Shaping a nanobody against ribosomal protein uL22

The target is bacterial uL22, a protein of the large ribosomal subunit. The binding site lies mostly on its beta strands, with a helix and a loop residue alongside.

Target sequence: MAARAIARFVRLGPRKVGRVLDLIRGKGILEAYQILKFTRRRATKAVENVLKSAVANTRTPGDEPNLYIAETYVGGGPVLKRMRPRAMGRAAIYKRKTCHIYIVVESRKVSARR

Starting nanobody sequence: EVQLVESGGGLVQPGGSLRLSCAASGFTFSIHSMSWVRQAPGKGLEWIGRIHRSGVTIYNPSLESLVTISRDNSKNTLYLQMNSLRAEDTATYYCARAALNNRSYYPLGGLDVWGQGTTVTVSS

Predicted starting complex, target first:
Amino acid sequence: MAARAIARFVRLGPRKVGRVLDLIRGKGILEAYQILKFTRRRATKAVENVLKSAVANTRTPGDEPNLYIAETYVGGGPVLKRMRPRAMGRAAIYKRKTCHIYIVVESRKVSARR
Amino acid sequence: EVQLVESGGGLVQPGGSLRLSCAASGFTFSIHSMSWVRQAPGKGLEWIGRIHRSGVTIYNPSLESLVTISRDNSKNTLYLQMNSLRAEDTATYYCARAALNNRSYYPLGGLDVWGQGTTVTVSS
């Protein structure tokens, strides 16, 4: 059993998300939740939400001890520009990166030889 | 020897459809995730999507409505169906194998075997 989730147009840079994904790639989902609980980064909540969605999409409640994170990816999204007023009548342009987050979860297979 | 061979490219009219195939040999196809990647003339590589060994697919959001990736493990073949083709879809299309120990979070990372590519031209 495998399932996926995606978050599109997340207002976070792909590198920041990728660093969080590196921490959990290949882990069982229960271990991954613990890692995310103690990782204090903005990207952590977004990754956790995508992970929870992927787990829900397996439609196997109670199978959590058998689920692991099979694949994770982050793709770059559009760069958003924001103007912010400043003192003395000046405006500054700030760039906001966006990304797409993909997580695939899979049941650990018991070796079934036939 | 490990090999991926794409086929099915050619000239197609705008609005048309095309199905590309990728024949795999020399390895156990059924245990690898596979990707499609394209490169338009003069441009960088663009990831199209990936299919997990289970058949679960992930797509580049900009292409998701236009493409469908499938696999037939019994025939060691990966497929890319493309619909509503436009001139900007003119590119060389590559299939690529994901390494079993893929450590990259980038969609183009961890692709350890590539085909030679098949060219698709969308022109009136």
């Amino acid at each position: 059993m495998a399932a996926r989730a995606i978050a599109r147009f997340v207002r976070l840079g792909p590198r920041k998300v990728g660093r969080v994904l590196d921490l959990i790639r290949g882990k069982g989902i229960l271990e991954a939740y613990q890692i995310l609980k103690f990782t204090r980064r903005r990207a952590t909540k977004a990754v956790e939400n995508v992970l929870k969605s992927a787990v829900a999409n397996t439609r196997t409640p109670g199978d959590e001890p058998n689920l692991y994170i099979a694949e994770t990816y982050v793709g770059g999204g559009p760069v958003l520009k924001r103007m912010r007023p400043r003192a003395m009548g000046r405006a500054a342009i700030y760039k906001r990166k966006t990304c797409h987050i993909y997580i695939v979860v899979e049941s650990r297979k018991v070796s079934a030889r036939r | 020897e490990v090999q991926l061979v794409e086929s099915g490219g050619g000239l197609v009219q705008p609005g048309g459809s095309l199905r590309l195939s990728c024949a795999a040999s020399g390895f156990t196809f059924s245990i690898h995730s596979m990707s499609w990647v394209r490169q338009a003339p003069g441009k960088g590589l663009e990831w199209i999507g990936r299919i997990h060994r289970s058949g679960v697919t992930i797509y580049n959001p900009s292409l998701e409505s236009l493409v469908t990736i499938s696999r037939d493990n019994s025939k060691n073949t990966l497929y890319l169906q493309m619909n509503s083709l436009r001139a900007e879809d003119t590119a060389t299309y590559y299939c690529a194998r994901a390494a079993l120990n893929n450590r990259s979070y980038y969609p183009l990372g961890g692709l350890d075997v590539w085909g030679q590519g098949t060219t698709v031209t969308v022109s009136s």

Every structure and every effect on binding described here is a computational prediction, not a measurement. Residues are numbered sequentially along each chain, without an antibody numbering scheme.

At the start, the nanobody's CDR2 loop lies across the target's strands, flanked by contacts from CDR1 and the framework, while CDR3 reaches target Val74 and the helix. Each candidate makes substitutions in the baseline, the best nanobody so far, and is compared with it.

The first candidate has valine in place of Arg50, a CDR2 residue that lies against target Tyr73 and hydrogen bonds to it. Computed binding goes down, and the variant has no reliably predicted position on the target. Valine's side chain cannot make that hydrogen bond, which may be the reason.

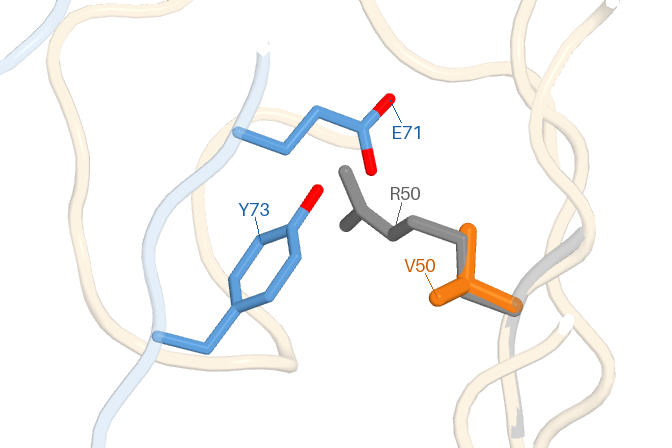
Valine in place of Arg50, overlaid on the baseline pose near target Glu71 and Tyr73, with the old side chain gray, the new one orange and target residues blue. In every panel, a dashed line is a polar contact in that particular model; the text counts only contacts that most of the models share.

The next candidate puts tyrosine in place of Arg50, again replacing the partner of target Tyr73. The modelled interface deteriorates sharply, leaving the pose uncertain. Since neither a small hydrophobic residue nor a polar ring serves here, arginine's long, flexible reach and charged tip probably matter.

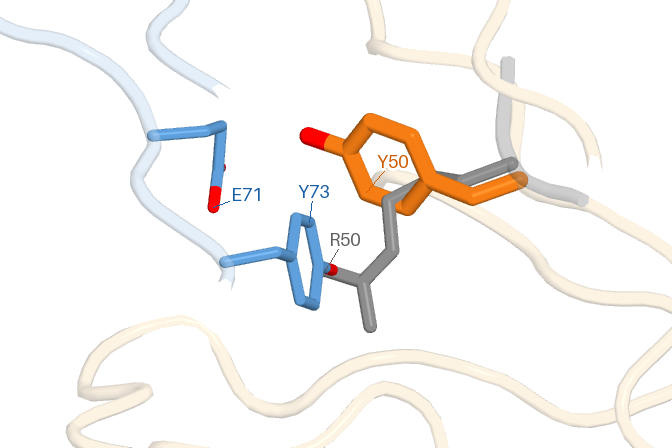
Tyrosine in place of Arg50, with target Glu71 and Tyr73.

Two CDR2 substitutions come together: tryptophan in place of Thr57 and leucine in place of Ile58. The threonine makes a backbone hydrogen bond with target Arg4, and the isoleucine rests on target Tyr73 and Tyr102. The modelled interface improves, and both substitutions enter the baseline. Trp57 keeps the backbone bond and also leans on Arg4, while Leu58 keeps both tyrosines and adds target Arg4, Ile6 and Val104. Elsewhere, binder Val56 gains contact with target Ala3 and binder Pro107 with target Tyr73, though binder Tyr59 loses its backbone hydrogen bond to target Tyr102. Broader packing plausibly explains the gain, but this candidate cannot separate the two substitutions.

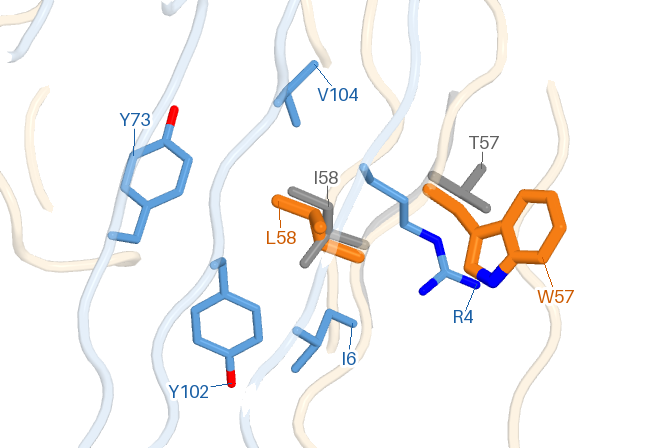
Tryptophan in place of Thr57 and leucine in place of Ile58, with target Arg4, Ile6, Tyr73, Tyr102 and Val104.

Leucine in place of Tyr59 changes a CDR2 residue that now only grazes target Tyr102. Computed binding is essentially unchanged, and the baseline keeps tyrosine. Leucine makes the same marginal contact, suggesting that neither side chain contributes much.

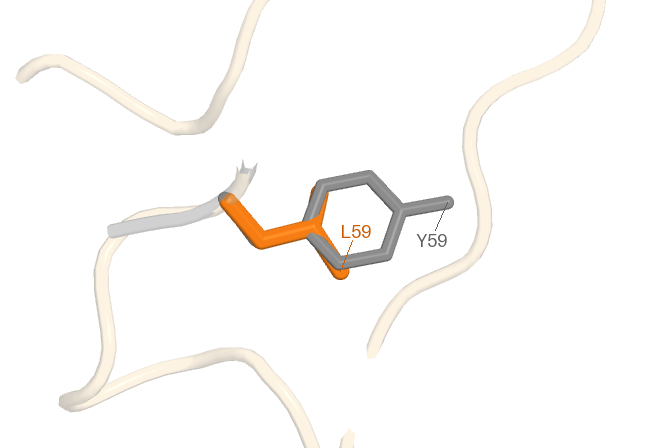
Leucine in place of Tyr59, with no target residue near enough to be drawn.

Another candidate carries tyrosine in place of Arg53, whose contacts from CDR2 are a hydrogen bond to target Tyr68 and a salt bridge with target Glu106. The modelled interface deteriorates. Tyrosine hydrogen bonds to Glu106, but the Tyr68 bond is gone, and a neutral hydroxyl is probably a poor substitute for a positive charge beside a carboxylate.

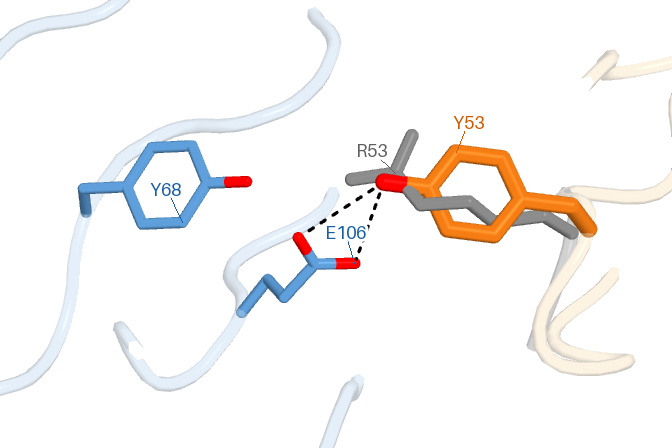
Tyrosine in place of Arg53, with target Tyr68 and Glu106.

Also in CDR2, isoleucine in place of Ser54 is paired with arginine in place of Val56. The serine just brushes target Ala2, and the valine sits against target Ala2, Ala3 and Arg4. Computed binding goes down steeply, and no dependable pose emerges. Isoleucine may crowd the start of the target chain, or the new arginine may be repelled by Arg4; either substitution could be responsible.

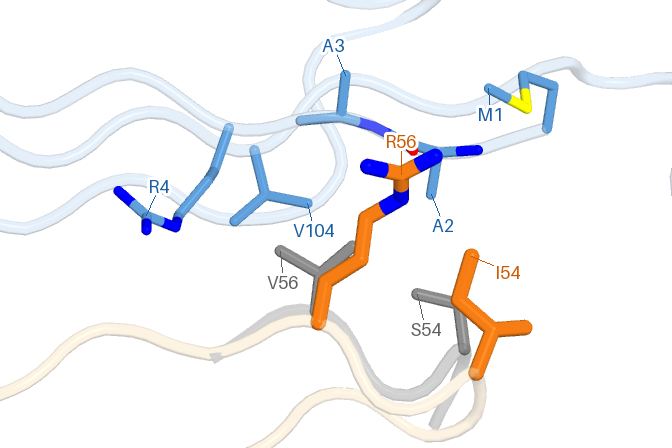
Isoleucine in place of Ser54 and arginine in place of Val56, overlaid on the baseline pose near target Met1, Ala2, Ala3, Arg4 and Val104.

Next come arginine in place of His52 and leucine in place of Arg53. The histidine rests against target Glu71, while Arg53 holds target Tyr68 and Glu106. The modelled interface deteriorates badly, and the nanobody cannot be placed with confidence. Leucine can make neither of Arg53's polar contacts, and a positive charge one position earlier apparently does not compensate, or does harm of its own.

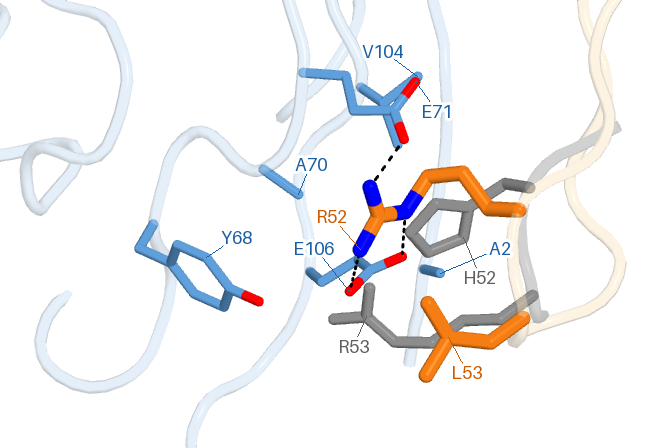
Arginine in place of His52 and leucine in place of Arg53, with target Tyr68, Glu71, Val104 and Glu106.

One candidate combines lysine in place of Ser33, in CDR1, with tyrosine in place of Ser104, in CDR3. Ser33 hydrogen bonds to target Glu71, whereas binder Ser104 only skims target Arg25, Thr72 and Tyr73. Computed binding goes far down, with no trustworthy pose to inspect. Lysine might seem a natural partner for glutamate, but both substitutions add bulk, and there may be too little room at either position.

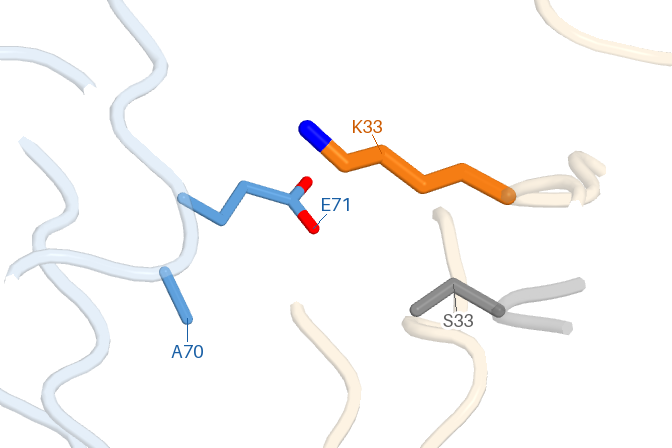
Lysine in place of Ser33, with target Ala70 and Glu71.

In CDR3, valine in place of Pro107 replaces a residue lying against target Tyr73, Val74 and Gly75. Computed binding goes up, and Val107 joins the baseline. It forms a backbone-to-backbone hydrogen bond with Val74 and contacts target Gly75 and Tyr102. Proline has no amide hydrogen and restricts the backbone, so replacing it probably lets the loop pair better with the target strand. The gain comes even though binder Arg50 loses a salt bridge it had in the baseline with target Glu71, and binder Tyr105 loses contact with target Asp22.

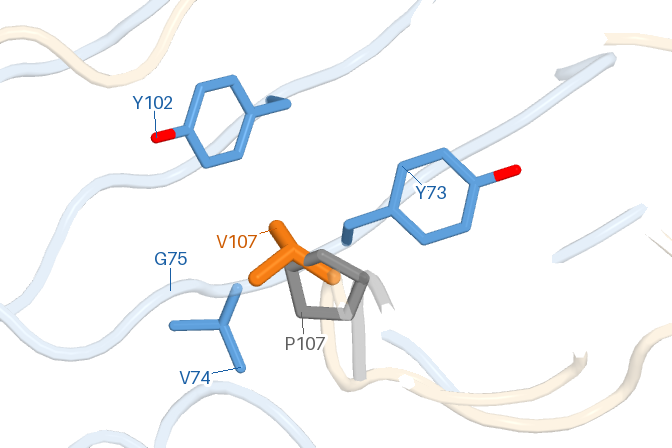
Valine in place of Pro107, with target Tyr73, Val74, Gly75 and Tyr102.

Valine in place of Ser54 alters a residue at the fringe of target Ala2 and Glu106. The modelled interface deteriorates. Valine stays in faint contact with Ala2 alone, and so small a change in contacts does not explain the result.

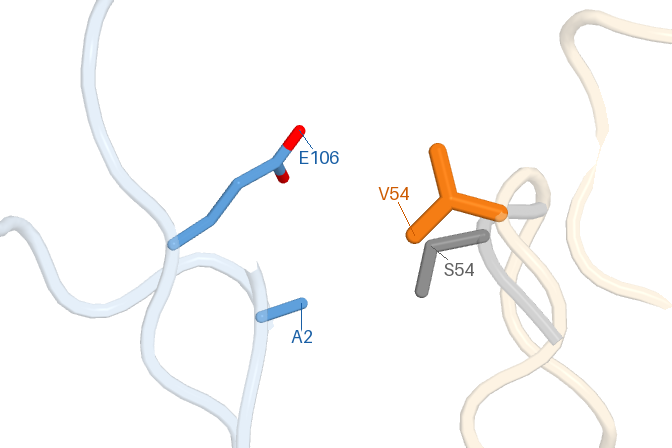
Valine in place of Ser54, with target Ala2 and Glu106.

Valine in place of Arg50 returns, now with tryptophan in place of Tyr59. The arginine still bonds to and lies against target Tyr73, and Tyr59 lightly touches target Ile6 and Tyr102. With this pair, computed binding goes down. Val50 contacts Tyr73 without the hydrogen bond, and Trp59 settles on target Arg4 and Ile6. Binder Tyr105 regains target Asp22, while binder Val56 loses target Val104. The added packing may fail to repay the loss of arginine, which fits the earlier substitutions at position 50.

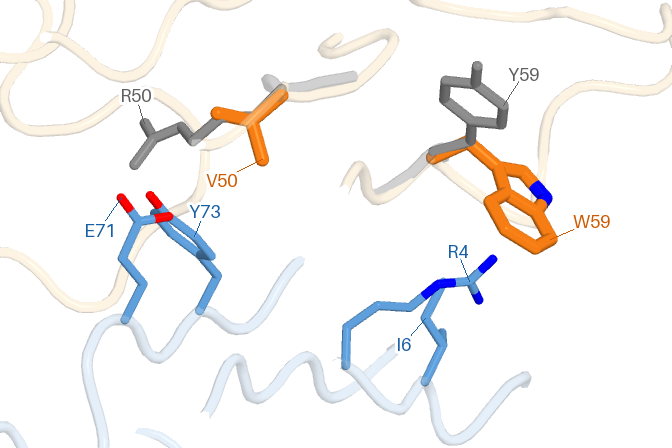
Valine in place of Arg50 and tryptophan in place of Tyr59, with target Arg4, Ile6, Glu71 and Tyr73.

Glutamine in place of Tyr105 changes a CDR3 residue that contacts Arg15 and Gly18 on the target helix, rests on target Val74 and pairs with its backbone. The modelled interface deteriorates greatly. Glutamine keeps the backbone bond and the Gly18 and Val74 contacts, losing only Arg15. The size of the effect suggests that the broad ring fills the space between helix and strand as a slim polar side chain cannot.

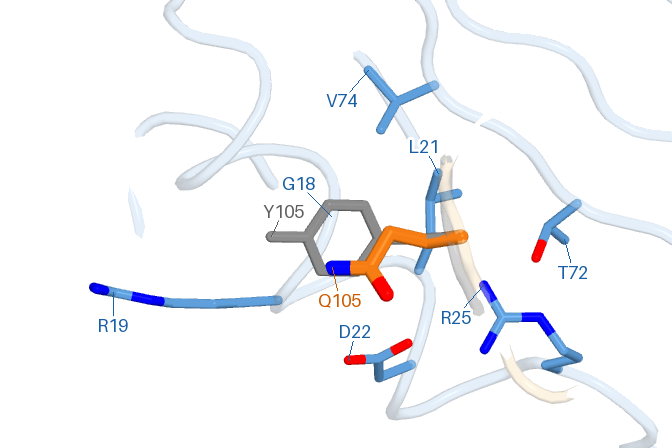
Glutamine in place of Tyr105, with target residues including Gly18, Leu21, Asp22 and Val74.

Threonine in place of Trp57 restores the starting residue, removing a tryptophan that leans on target Arg4 and makes a backbone hydrogen bond with it. Computed binding goes up, so Thr57 is carried forward. The bond to Arg4 persists, and binder Tyr59 recovers its backbone bond to target Tyr102, although binder Val56 loses contact with target Val104. The smaller residue may let this stretch of backbone sit better. The earlier joint gain therefore probably came from Leu58, though the baseline has changed in between.

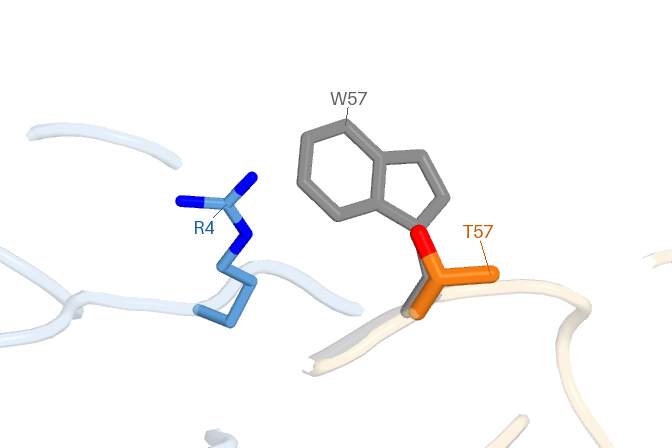
Threonine in place of Trp57, with target Arg4.

Arginine in place of Ser33 revisits the CDR1 hydrogen bond to target Glu71. The modelled interface deteriorates severely, and the predicted pose becomes unreliable. This time the substitution stands alone, so position 33 is responsible. The likely reason is that a long side chain does not fit, even with a complementary charge.

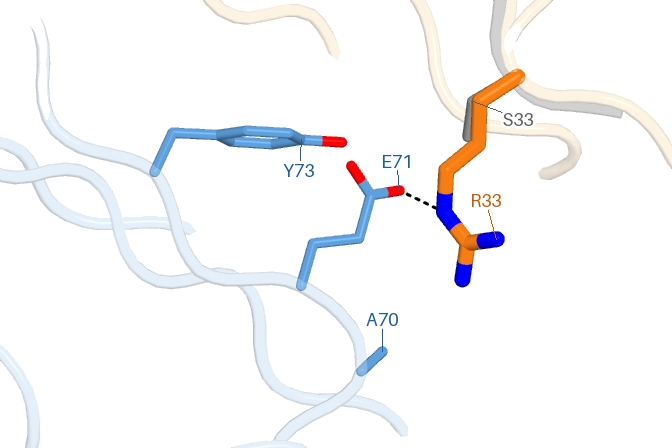
Arginine in place of Ser33, with target Ala70, Glu71 and Tyr73.

Isoleucine in place of Ser54 is now joined by tyrosine in place of Arg103. The serine scarcely meets target Ala2 and Glu106, and Arg103, in CDR3, makes a backbone hydrogen bond with target Arg25. Computed binding goes down heavily, and the arrangement of the complex is left in doubt. The blame cannot be divided, but the result agrees with position 54 disfavoring branched hydrophobic residues.

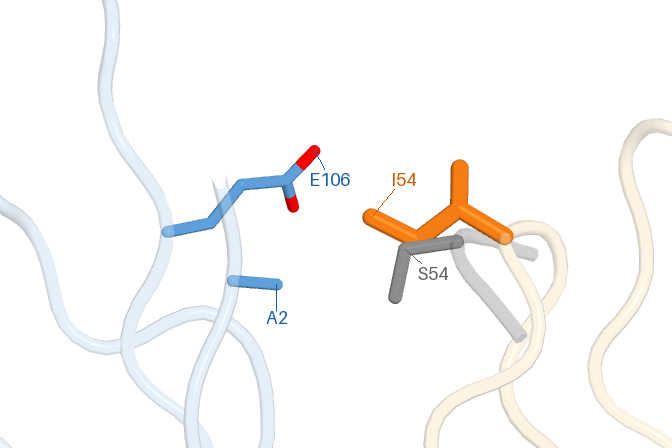
Isoleucine in place of Ser54, with target Ala2 and Glu106.

Another candidate has isoleucine in place of both Leu58 and Val107. The leucine spans target Arg4, Tyr73, Tyr102 and Val104; the valine pairs with the backbone of target Val74 and touches Gly75 and Tyr102. The modelled interface deteriorates sharply. Ile58 retains only Arg4 and Tyr102, while Ile107 keeps the backbone bond and Gly75 but trades Tyr102 for Tyr73. Binder Tyr59 loses its backbone bond to target Tyr102, although binder Arg50 regains its salt bridge with target Glu71. Both substitutions preserve hydrophobicity, so exact shape appears to matter at one or both positions.

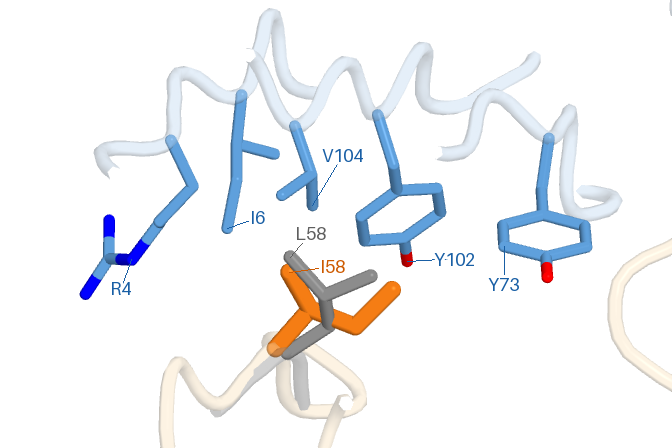
Isoleucine in place of Leu58, with target Arg4, Ile6, Tyr73, Tyr102 and Val104.

Within CDR3, serine in place of Asn102 accompanies tyrosine in place of Arg103. The asparagine grazes target Arg25 and Tyr73, and Arg103 has its backbone bond with Arg25. Here computed binding goes down. Ser102 still grazes Arg25 and Tyr103 preserves the bond, so the contacts offer no clear explanation.

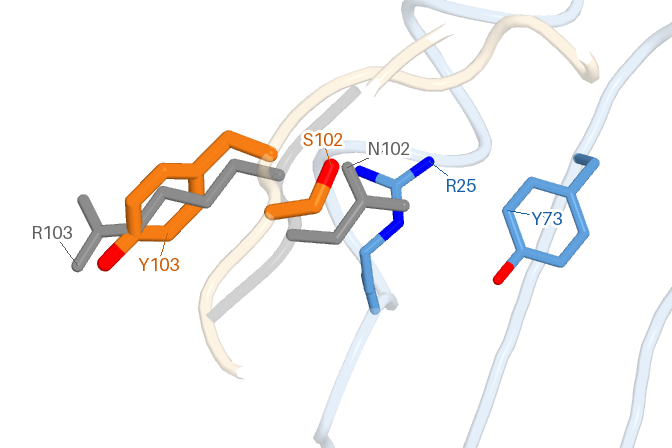
Serine in place of Asn102 and tyrosine in place of Arg103, with target Arg25 and Tyr73.

A different CDR3 pair is glycine in place of Ala98 and serine in place of Tyr106. The alanine has no consistent target contact, and the tyrosine only brushes target Pro14, Tyr73 and Val74. The modelled interface improves, and the baseline takes both. Gly98 likewise makes no steady contact, and Ser106 just skims Tyr73 and Val74. No new contact accounts for the gain; smaller residues may let the loop settle more easily.

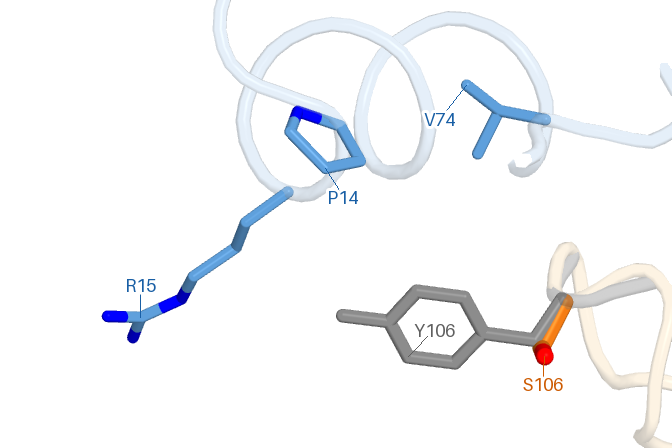
Serine in place of Tyr106, with target Pro14, Arg15 and Val74.

Phenylalanine in place of Ser106 puts a ring where the serine skims target Tyr73 and Val74. Computed binding goes down, and serine stays. Phenylalanine makes only the same faint contacts, though binder Tyr105 picks up target Arg15. This suggests that a ring at binder position 106 is a burden, while leaving the contribution of Gly98 unknown.

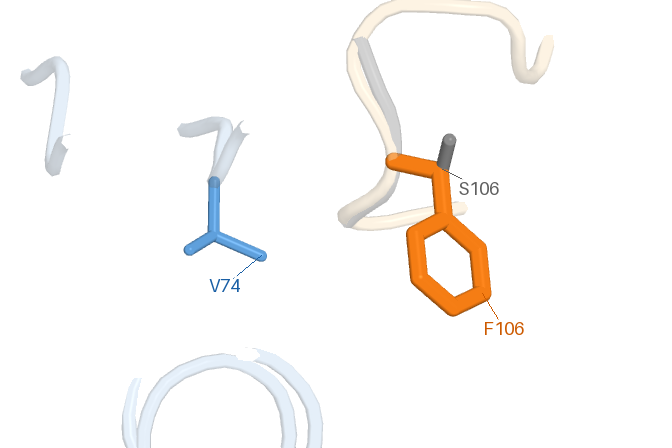
Phenylalanine in place of Ser106, with target Val74.

The best design overall has leucine in place of Ile58, glycine in place of Ala98, serine in place of Tyr106 and valine in place of Pro107. Its modelled interface is greatly improved over the start and is predicted with confidence.

Final nanobody sequence: EVQLVESGGGLVQPGGSLRLSCAASGFTFSIHSMSWVRQAPGKGLEWIGRIHRSGVTLYNPSLESLVTISRDNSKNTLYLQMNSLRAEDTATYYCARGALNNRSYSVLGGLDVWGQGTTVTVSS

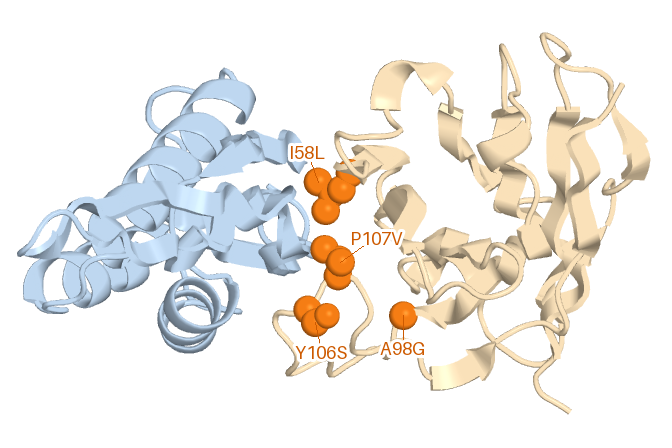
The whole final complex, with the target pale blue, the binder pale orange and the side chains that differ from the start as orange spheres.

Against this target, the predictions favor a binder that combines backbone pairing with closely fitted side chains. In CDR3, Tyr105 and Val107 both bond to the backbone of target Val74, with an aromatic ring preferred at 105 and valine preferred to proline at 107. In CDR2, leucine at 58 covers the patch formed by target Arg4, Tyr73, Tyr102 and Val104, between the backbone bonds of binder Thr57 and Tyr59. Binder His52 and Val56 add packing, and framework Trp47, Pro61 and Glu64 extend the interface, though none of these is tested alone.

The favored polar residues are a small serine at 33 facing target Glu71, arginine at 50 against target Tyr73, and arginine at 53 reaching target Tyr68 and Glu106. Serine is also preferred at the binder's peripheral positions 54 and 106. The predictions argue against replacing either arginine or Tyr105, against a long side chain at 33, against branched hydrophobic residues at 54, against large rings at 57 and 106, and against isoleucine at 58 and 107 together.